# Redesigning a minibinder against a KH domain protein

The target was a KH domain-containing protein from an Elusimicrobiota bacterium, or possibly one domain of it: MNDLISYMISSILGDKNDVNITLVENENELRVQINASSSSKSKLIGRDGKVINSMREYLRAISKKFNKRVYIEINEN

The starting design was a 77-residue minibinder: DELEDEIYKTFKKLVKAIADGESKSKIKKIYNKLKKLVKKAKKEDPKQSALIKLIAVMMSLYKGMVESGEIDYLKDN

Backbone model:
Amino acid sequence: MNDLISYMISSILGDKNDVNITLVENENELRVQINASSSSKSKLIGRDGKVINSMREYLRAISKKFNKRVYIEINEN
Amino acid sequence: DELEDEIYKTFKKLVKAIADGESKSKIKKIYNKLKKLVKKAKKEDPKQSALIKLIAVMMSLYKGMVESGEIDYLKDN
Repeated sequence: MNDLISYMISSILGDKNDVNITLVENENELRVQINASSSSKSKLIGRDGKVINSMREYLRAISKKFNKRVYIEINEN
Repeated sequence: DELEDEIYKTFKKLVKAIADGESKSKIKKIYNKLKKLVKKAKKEDPKQSALIKLIAVMMSLYKGMVESGEIDYLKDN
């Protein structure tokens, strides 16, 4: 899961990017915590939130537990 | 813009079909439609938006997971 999310972020920001990723997963939720610069945060959110929403919905769809809630939090460094 | 909106709509349809556990043939039809749209967008604008870059990567990752047996929705008939 971490490698998959890292690959998605690299597609947006490039291979040499300033993000750090922490995954917290339990029975009912997957929580993705991203620490990034203000510039990188803006790119990860995208216009009308379409980038971050696309990531969230994709992760929900490929999860073995279809009822998991997926939260993506982007914190500025 | 019209093409990017269609890509986003088709992507959302794809992830919903996966999450809802729809048939392998239906998921494959949507996936192939999305693949054609992304290919068209790459030809029309070599500088792809972050959204299109992300969707292309997520499609490639999903296909790889199906081929490796991590997700068997697309491979088994």

The site was largely helical. Binder helix 3 lay against a mostly nonpolar patch that included target L4, Y7, M8, I12, V51, M55 and Y58, while binder helix 1 ran along target K50, S54, Y58 and A61. All structures and binding effects here were computed, not measured. Each candidate was made from the best design so far, called the reference, and compared with it. Replacements always refer to the binder.

1. I18M+A50L changed an isoleucine resting on target A61 and an alanine that grazed target I12 and V51. Predicted binding was diminished, and the starting design remained the reference. M18 still met target A61, and L50 reached target I12 and K43. These contacts did not explain the loss.

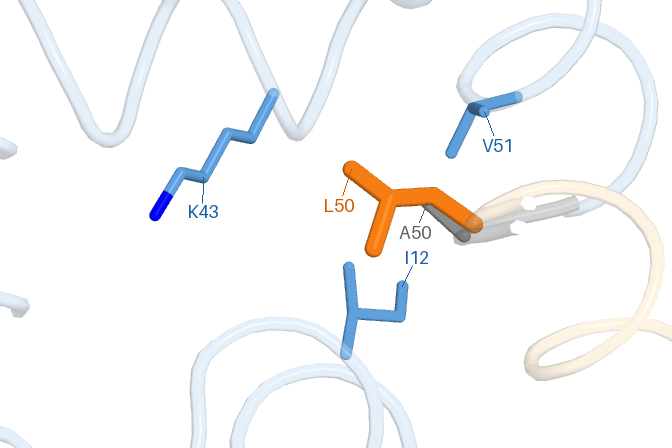
A50L near target I12, K43 and V51, with the old side chain gray, the new one orange and target residues blue. In every panel, a dashed line is a polar contact in that particular model; only those that persist from model to model count as bonds in the text.

2. A19G+L61H replaced an alanine against target A61 and a leucine against target L4 and Y7. The calculation placed this candidate above the reference, and both replacements were kept. The G19 backbone hydrogen-bonded to target K64, while H61 touched target L4 and Y58 and hydrogen-bonded to the latter. Histidine may suit this spot by combining a compact ring with polar nitrogens, though either replacement could have helped.

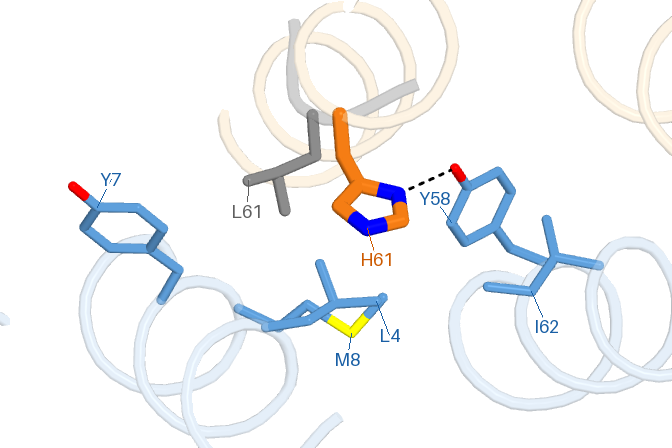
L61H among target L4, Y7, M8, Y58 and I62.

3. F11L+H61W altered a phenylalanine on target S54 and the new histidine on target L4 and Y58. With these changes, the binder was expected to hold far more loosely. L11 kept its contact, but W61 lay against target D3 and L4, and both it and binder Y62 lost target Y58. The bulky indole probably disrupted the fit around that tyrosine.

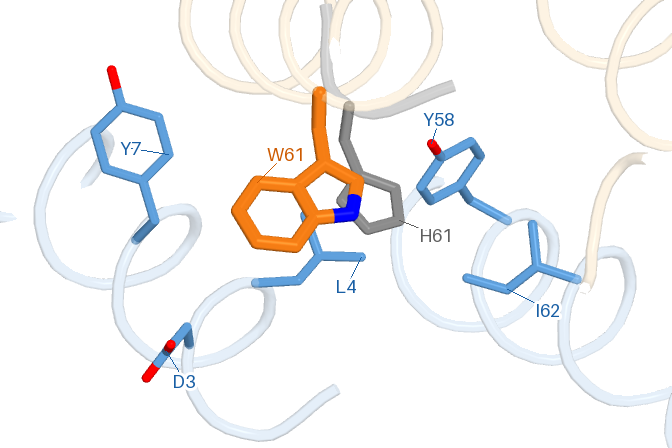
H61W with target D3, L4, Y7, Y58 and I62.

4. V15Y+I18E+L51Q+L54Q spanned both contact helices. V15 had touched target E57 and Y58, I18 target A61, L51 target K50 and V51, and L54 target M8, I12, V51 and M55. The set greatly reduced predicted affinity, and no reliable bound arrangement emerged. Polar side chains were plausibly poor partners for so much nonpolar surface.

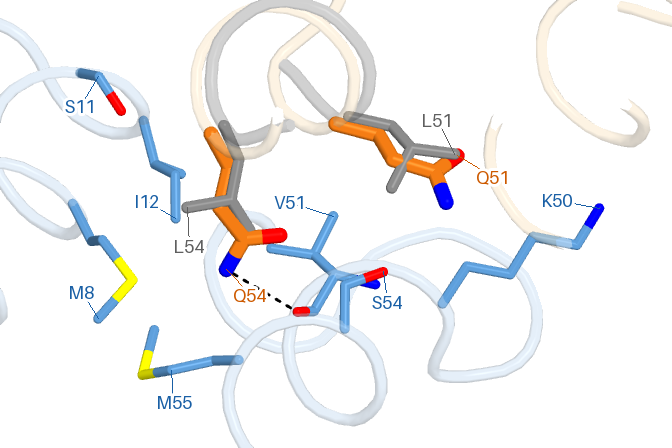
L54Q+L51Q with target M8, I12, K50, V51 and M55.

5. Y8F+V15K+G19E+M58Q changed Y8 on target K50, V15 on target E57 and Y58, G19 bonded to target K64, and M58 on target M8, S54 and Y58. Computed binding was much weaker. K15 and E19 formed salt bridges with target E57 and R60, and Q58 hydrogen-bonded to target S54, which binder F11 no longer touched. The new bonds may not have repaid the cost of stripping water from polar groups.

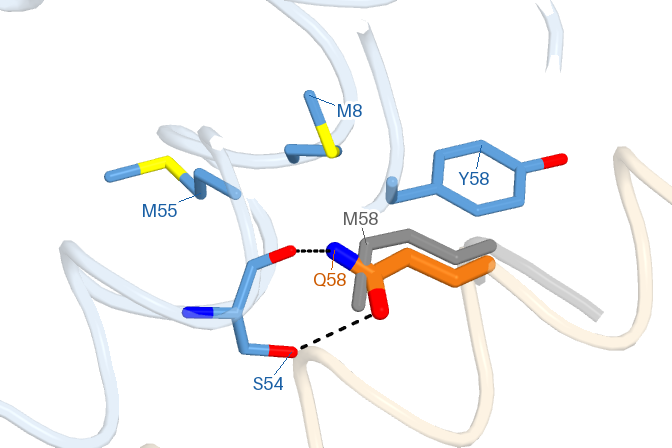
M58Q beside target M8, S54, M55 and Y58.

6. D5E+L51A lengthened an aspartate paired with target K50 and shortened a leucine lying on target K50 and V51. On this prediction, the pair would weaken binding. E5 lost the salt bridge and A51 scarcely reached its neighbors, which likely outweighed a new bridge from binder D20 to target K64.

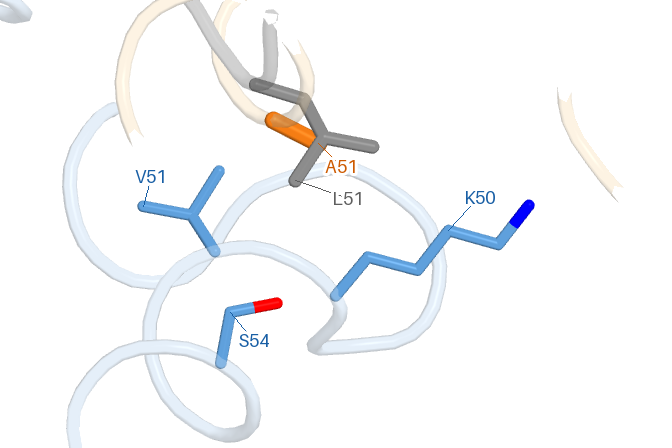
L51A facing target K50, V51 and S54.

7. L54V+M58I put beta-branched residues in the middle of helix 3, where L54 had met target M8, I12, V51 and M55, and M58 had met target M8, S54 and Y58. Modelled binding was enhanced, making this the new reference. Most packing survived, although V54 no longer touched target V51 and I58 lacked methionine's backbone hydrogen bond to target Y58. Binder D20 also paired with target K64. Less flexible nonpolar side chains may have cost less to settle into place.

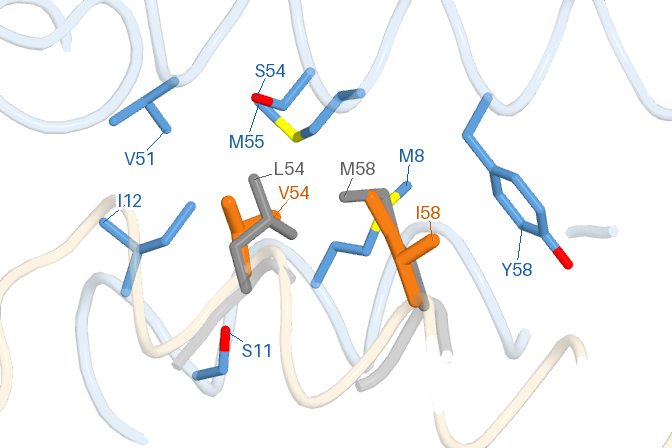
L54V+M58I against target M8, I12, V51, S54, M55 and Y58.

8. V15A+S25A trimmed a valine on target Y58 and a helix 2 serine with no lasting target contact. The prediction put the candidate about level with the reference, which was retained. A15 touched target E57 instead, and A25 stayed out of contact, suggesting that valine's particular packing was dispensable.

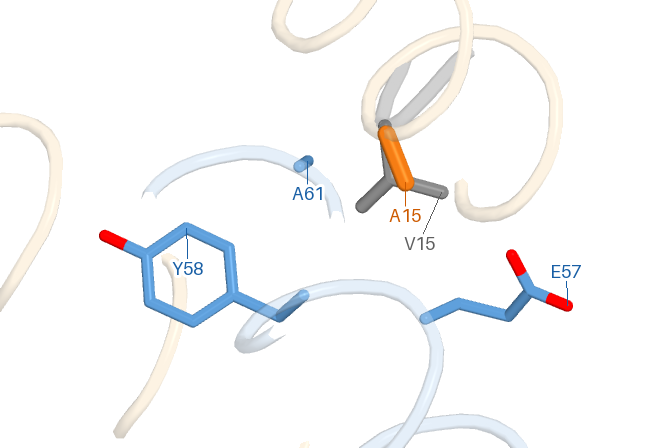
V15A near target E57, Y58 and A61.

9. F11L+V15A shrank the helix 1 residues resting on target S54 and Y58. The binder was expected to hold about as before, and the reference stood. L11 still met target S54 and A15 shifted to target E57, while contacts appeared elsewhere, including binder Y8 on target N53. Tolerance of F11L here pointed toward tryptophan as the main problem in candidate 3.

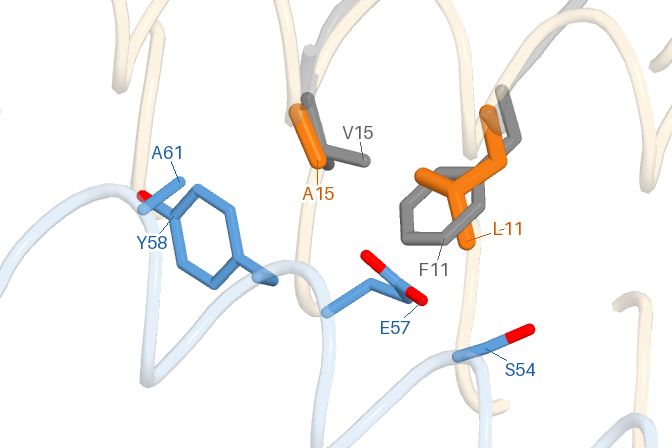
V15A+F11L with target S54, E57, Y58 and A61.

10. V54L+V57F enlarged two valines, the first on target M8, I12 and M55, the second on target Y7 and M8. The pair was roughly neutral for predicted affinity and was not kept. L54 added target V51 and S54, and F57 added target L4 and S11, but binder K53 and I58 lost target S11 and S54, respectively. The bigger side chains seemed partly to take over their neighbors' surface.

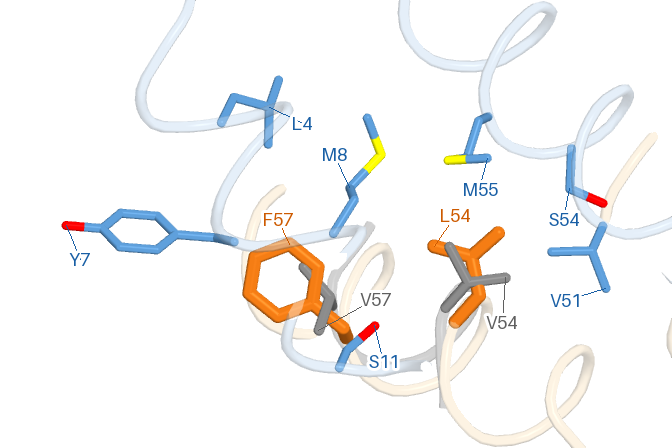
V54L+V57F with target L4, Y7, M8, S11, V51, S54 and M55.

11. I58M+H61Y changed the isoleucine on target M8, S54 and Y58 and the histidine on target L4 and Y58. The computation gave weaker binding. M58 added target M55 and regained its backbone bond, while Y61 kept histidine's packing partners without the hydrogen bond to target Y58. Losing that bond, restoring a flexible methionine, or both could have been responsible.

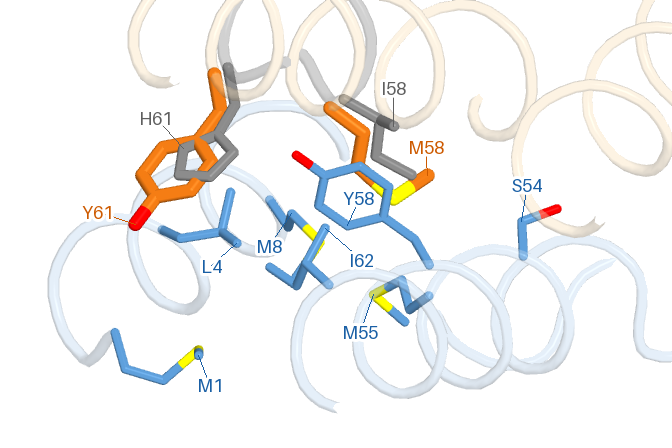
I58M+H61Y among target L4, M8, S54, M55 and Y58.

12. V54A+H61Q replaced the valine on target M8, I12 and M55 and the histidine on target L4 and Y58. According to the model, this would make binding far weaker. A54 reached only target I12, Q61 only target L4, and binder Y62 lost its backbone bond to target Y58. Too little of the central patch appeared to remain covered.

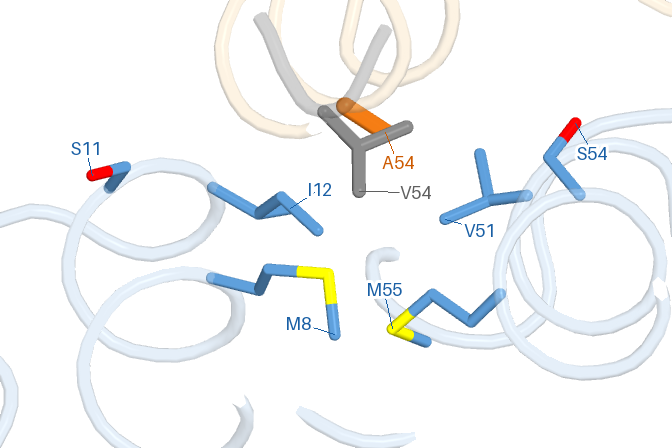
V54A facing target M8, I12, V51 and M55.

13. F11Y+G19R added a hydroxyl to the ring on target S54 and a long side chain where glycine now only brushed target A61 and K64. Predicted binding was essentially preserved, leaving the reference unchanged. Y11 hydrogen-bonded to the backbone of target S54, and R19 paired with target E57. Losses elsewhere, including the bridge from binder D20 to target K64, may have cancelled these gains.

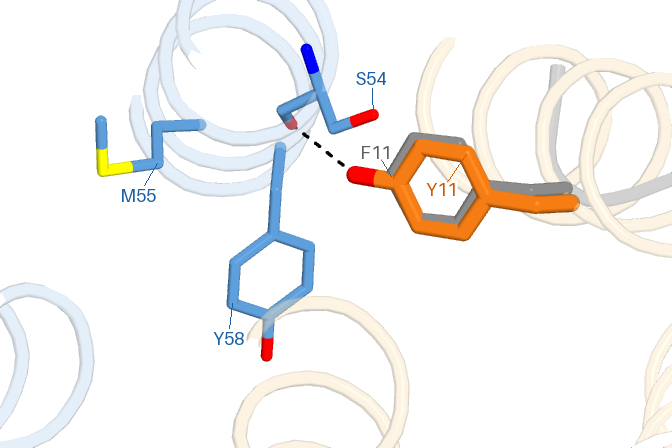
F11Y beside target S54, M55 and Y58.

14. F11M+V15K+V54E+I55V changed F11 on target S54, V15 on target Y58, V54 on target M8, I12 and M55, and I55, which skimmed target S54. The calculation placed it far below the reference. K15 bridged to target E57, but M11 and V55 had no stable contact, E54 left target M8 and I12, and binder L51 lost its packing. A carboxylate in the nonpolar patch was a likely cause.

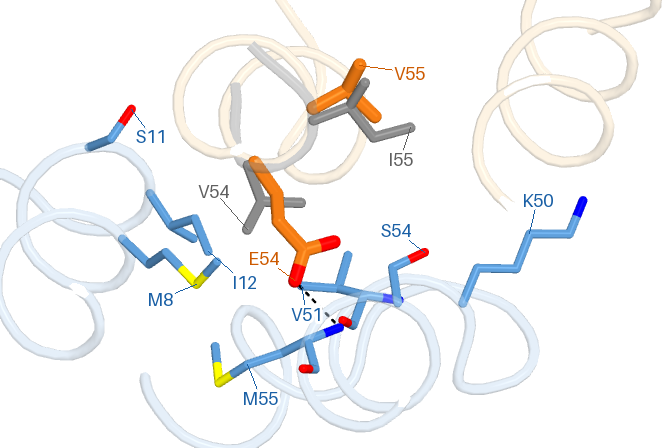
V54E+I55V with target M8, I12, V51, S54 and M55.

15. E4W+Y8W+L51D+V54E put tryptophans at a slight contact with target R47 and a firmer one with target K50. Its acids replaced the leucine on target K50 and V51 and the valine on target M8, I12 and M55. The resulting binder was predicted to hold much more loosely and could not be placed reliably on the target. Burying charge was again a plausible penalty, though the tryptophans could have contributed.

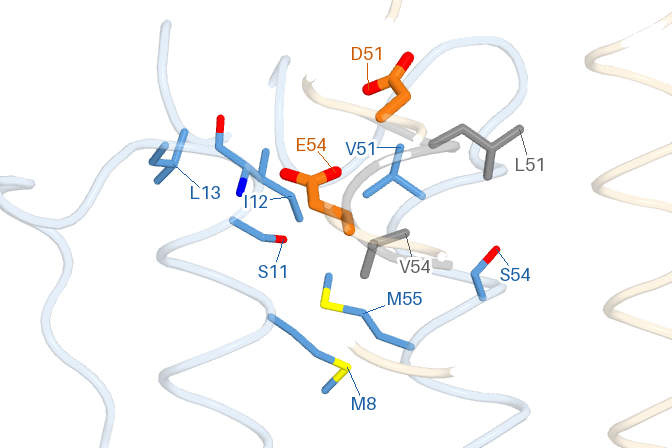
V54E+L51D laid onto the earlier design's pose, near target M8, I12, V51 and M55.

16. E4Y+D5T+L51F+Y62E changed E4 at the fringe of target R47, D5 paired with target K50, L51 on target K50 and V51, and Y62 on target Y58. The combination reduced modelled affinity. Y4 and T5 made no lasting contact and F51 met only target K50, although E62 still engaged target Y58. The missing salt bridge and disturbed packing, with binder V54 leaving target M8, may both have mattered.

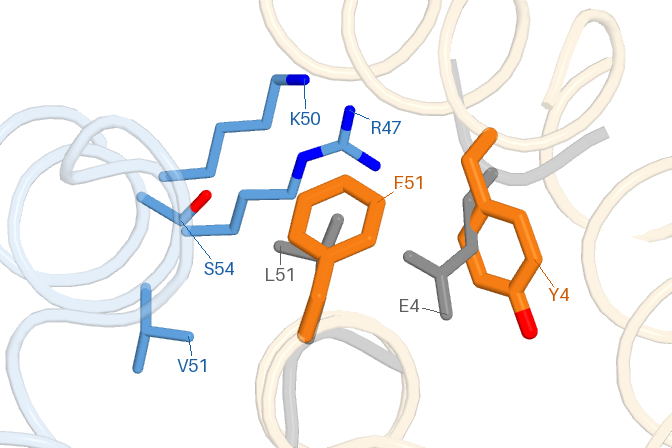
L51F+E4Y near target R47, K50, V51 and S54.

17. I18K+L51I put a charge at the contact with target A61 and rebranched the leucine on target K50 and V51. Computed binding came out much weaker. I51 kept both partners, whereas K18 hardly reached target A61, and binder V15 and D20 lost target Y58 and K64, respectively. Lysine may have loosened this end of helix 1, but it was not tested alone.

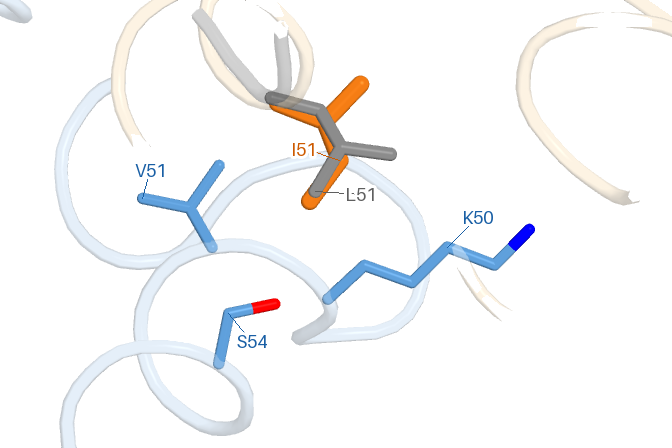
L51I against target K50, V51 and S54.

18. D1E+E4S+Y8H+H61D altered two acids that grazed target R47, the tyrosine on target K50 and the histidine on target L4 and Y58. By this prediction, binding would be weaker. H8 and D61 kept their predecessors' contacts, including the hydrogen bond to target Y58, but binder L51 and I58 lost target V51 and S54, respectively. That hydrogen bond alone was apparently not enough to preserve the fit.

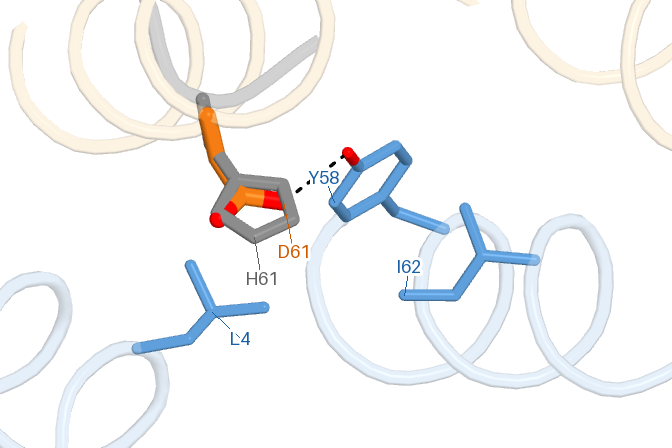
H61D beside target L4, Y58 and I62.

19. D1S+E44I+V57A+D76N trimmed the valine on target Y7 and M8. Of the other residues, D1 had brushed target R47, while E44 and D76 had no stable contact. Predicted binding was enhanced, and this candidate became the reference. A57 touched only target Y7, and the other new residues made no lasting contact. However, binder S60 now hydrogen-bonded to target Y7, and binder L74 met target I62. Alanine may have let neighboring parts settle closer, although its effect was not isolated.

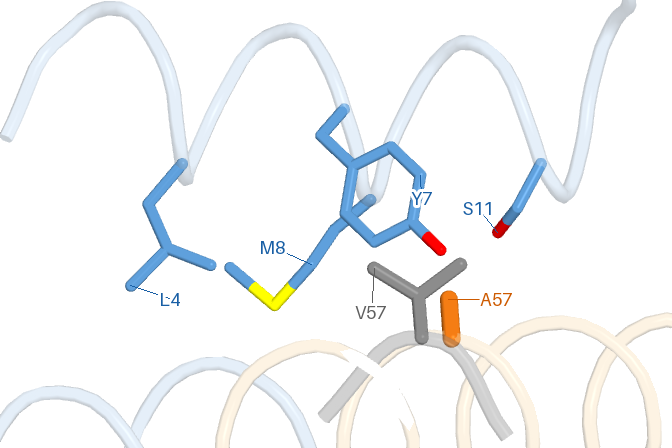
V57A with target L4, Y7, M8 and S11.

Candidate 19 was the best overall, with a confidently modelled interface and far better predicted binding than the start. It carried D1S+A19G+E44I+L54V+V57A+M58I+L61H+D76N: SELEDEIYKTFKKLVKAIGDGESKSKIKKIYNKLKKLVKKAKKIDPKQSALIKVIAAIMSHYKGMVESGEIDYLKNN

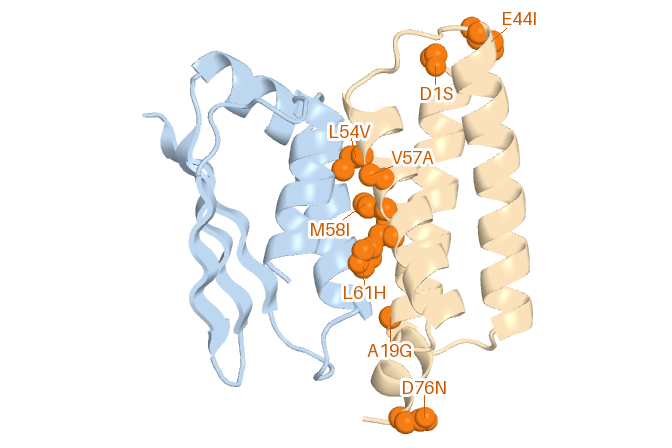
The final complex, with the target pale blue, the binder pale orange and side chains that differ from the start shown as orange spheres.

The predictions favored a nonpolar core on binder helix 3: valine or leucine at position 54 over target M8, I12 and M55, and isoleucine at 58 against target M8, S54 and Y58. Histidine at binder position 61 offered both packing and a hydrogen bond to target Y58, supported by binder Y62. Extra bulk at binder position 57 brought no evident gain, and the best design had alanine there.

Around that core, the favored designs kept binder D5, Y8 and L51 on target K50 and binder I18 on target A61, while binder positions 11, 15 and 19 allowed some variety. Because replacements always came in groups, these preferences remain inferences. The predictions argued against polar or charged residues at binder positions 18, 51, 54 and 58, alanine at 51 or 54, and larger rings, glutamine or aspartate at 61. They favored keeping the central packing intact over adding salt bridges at its edge.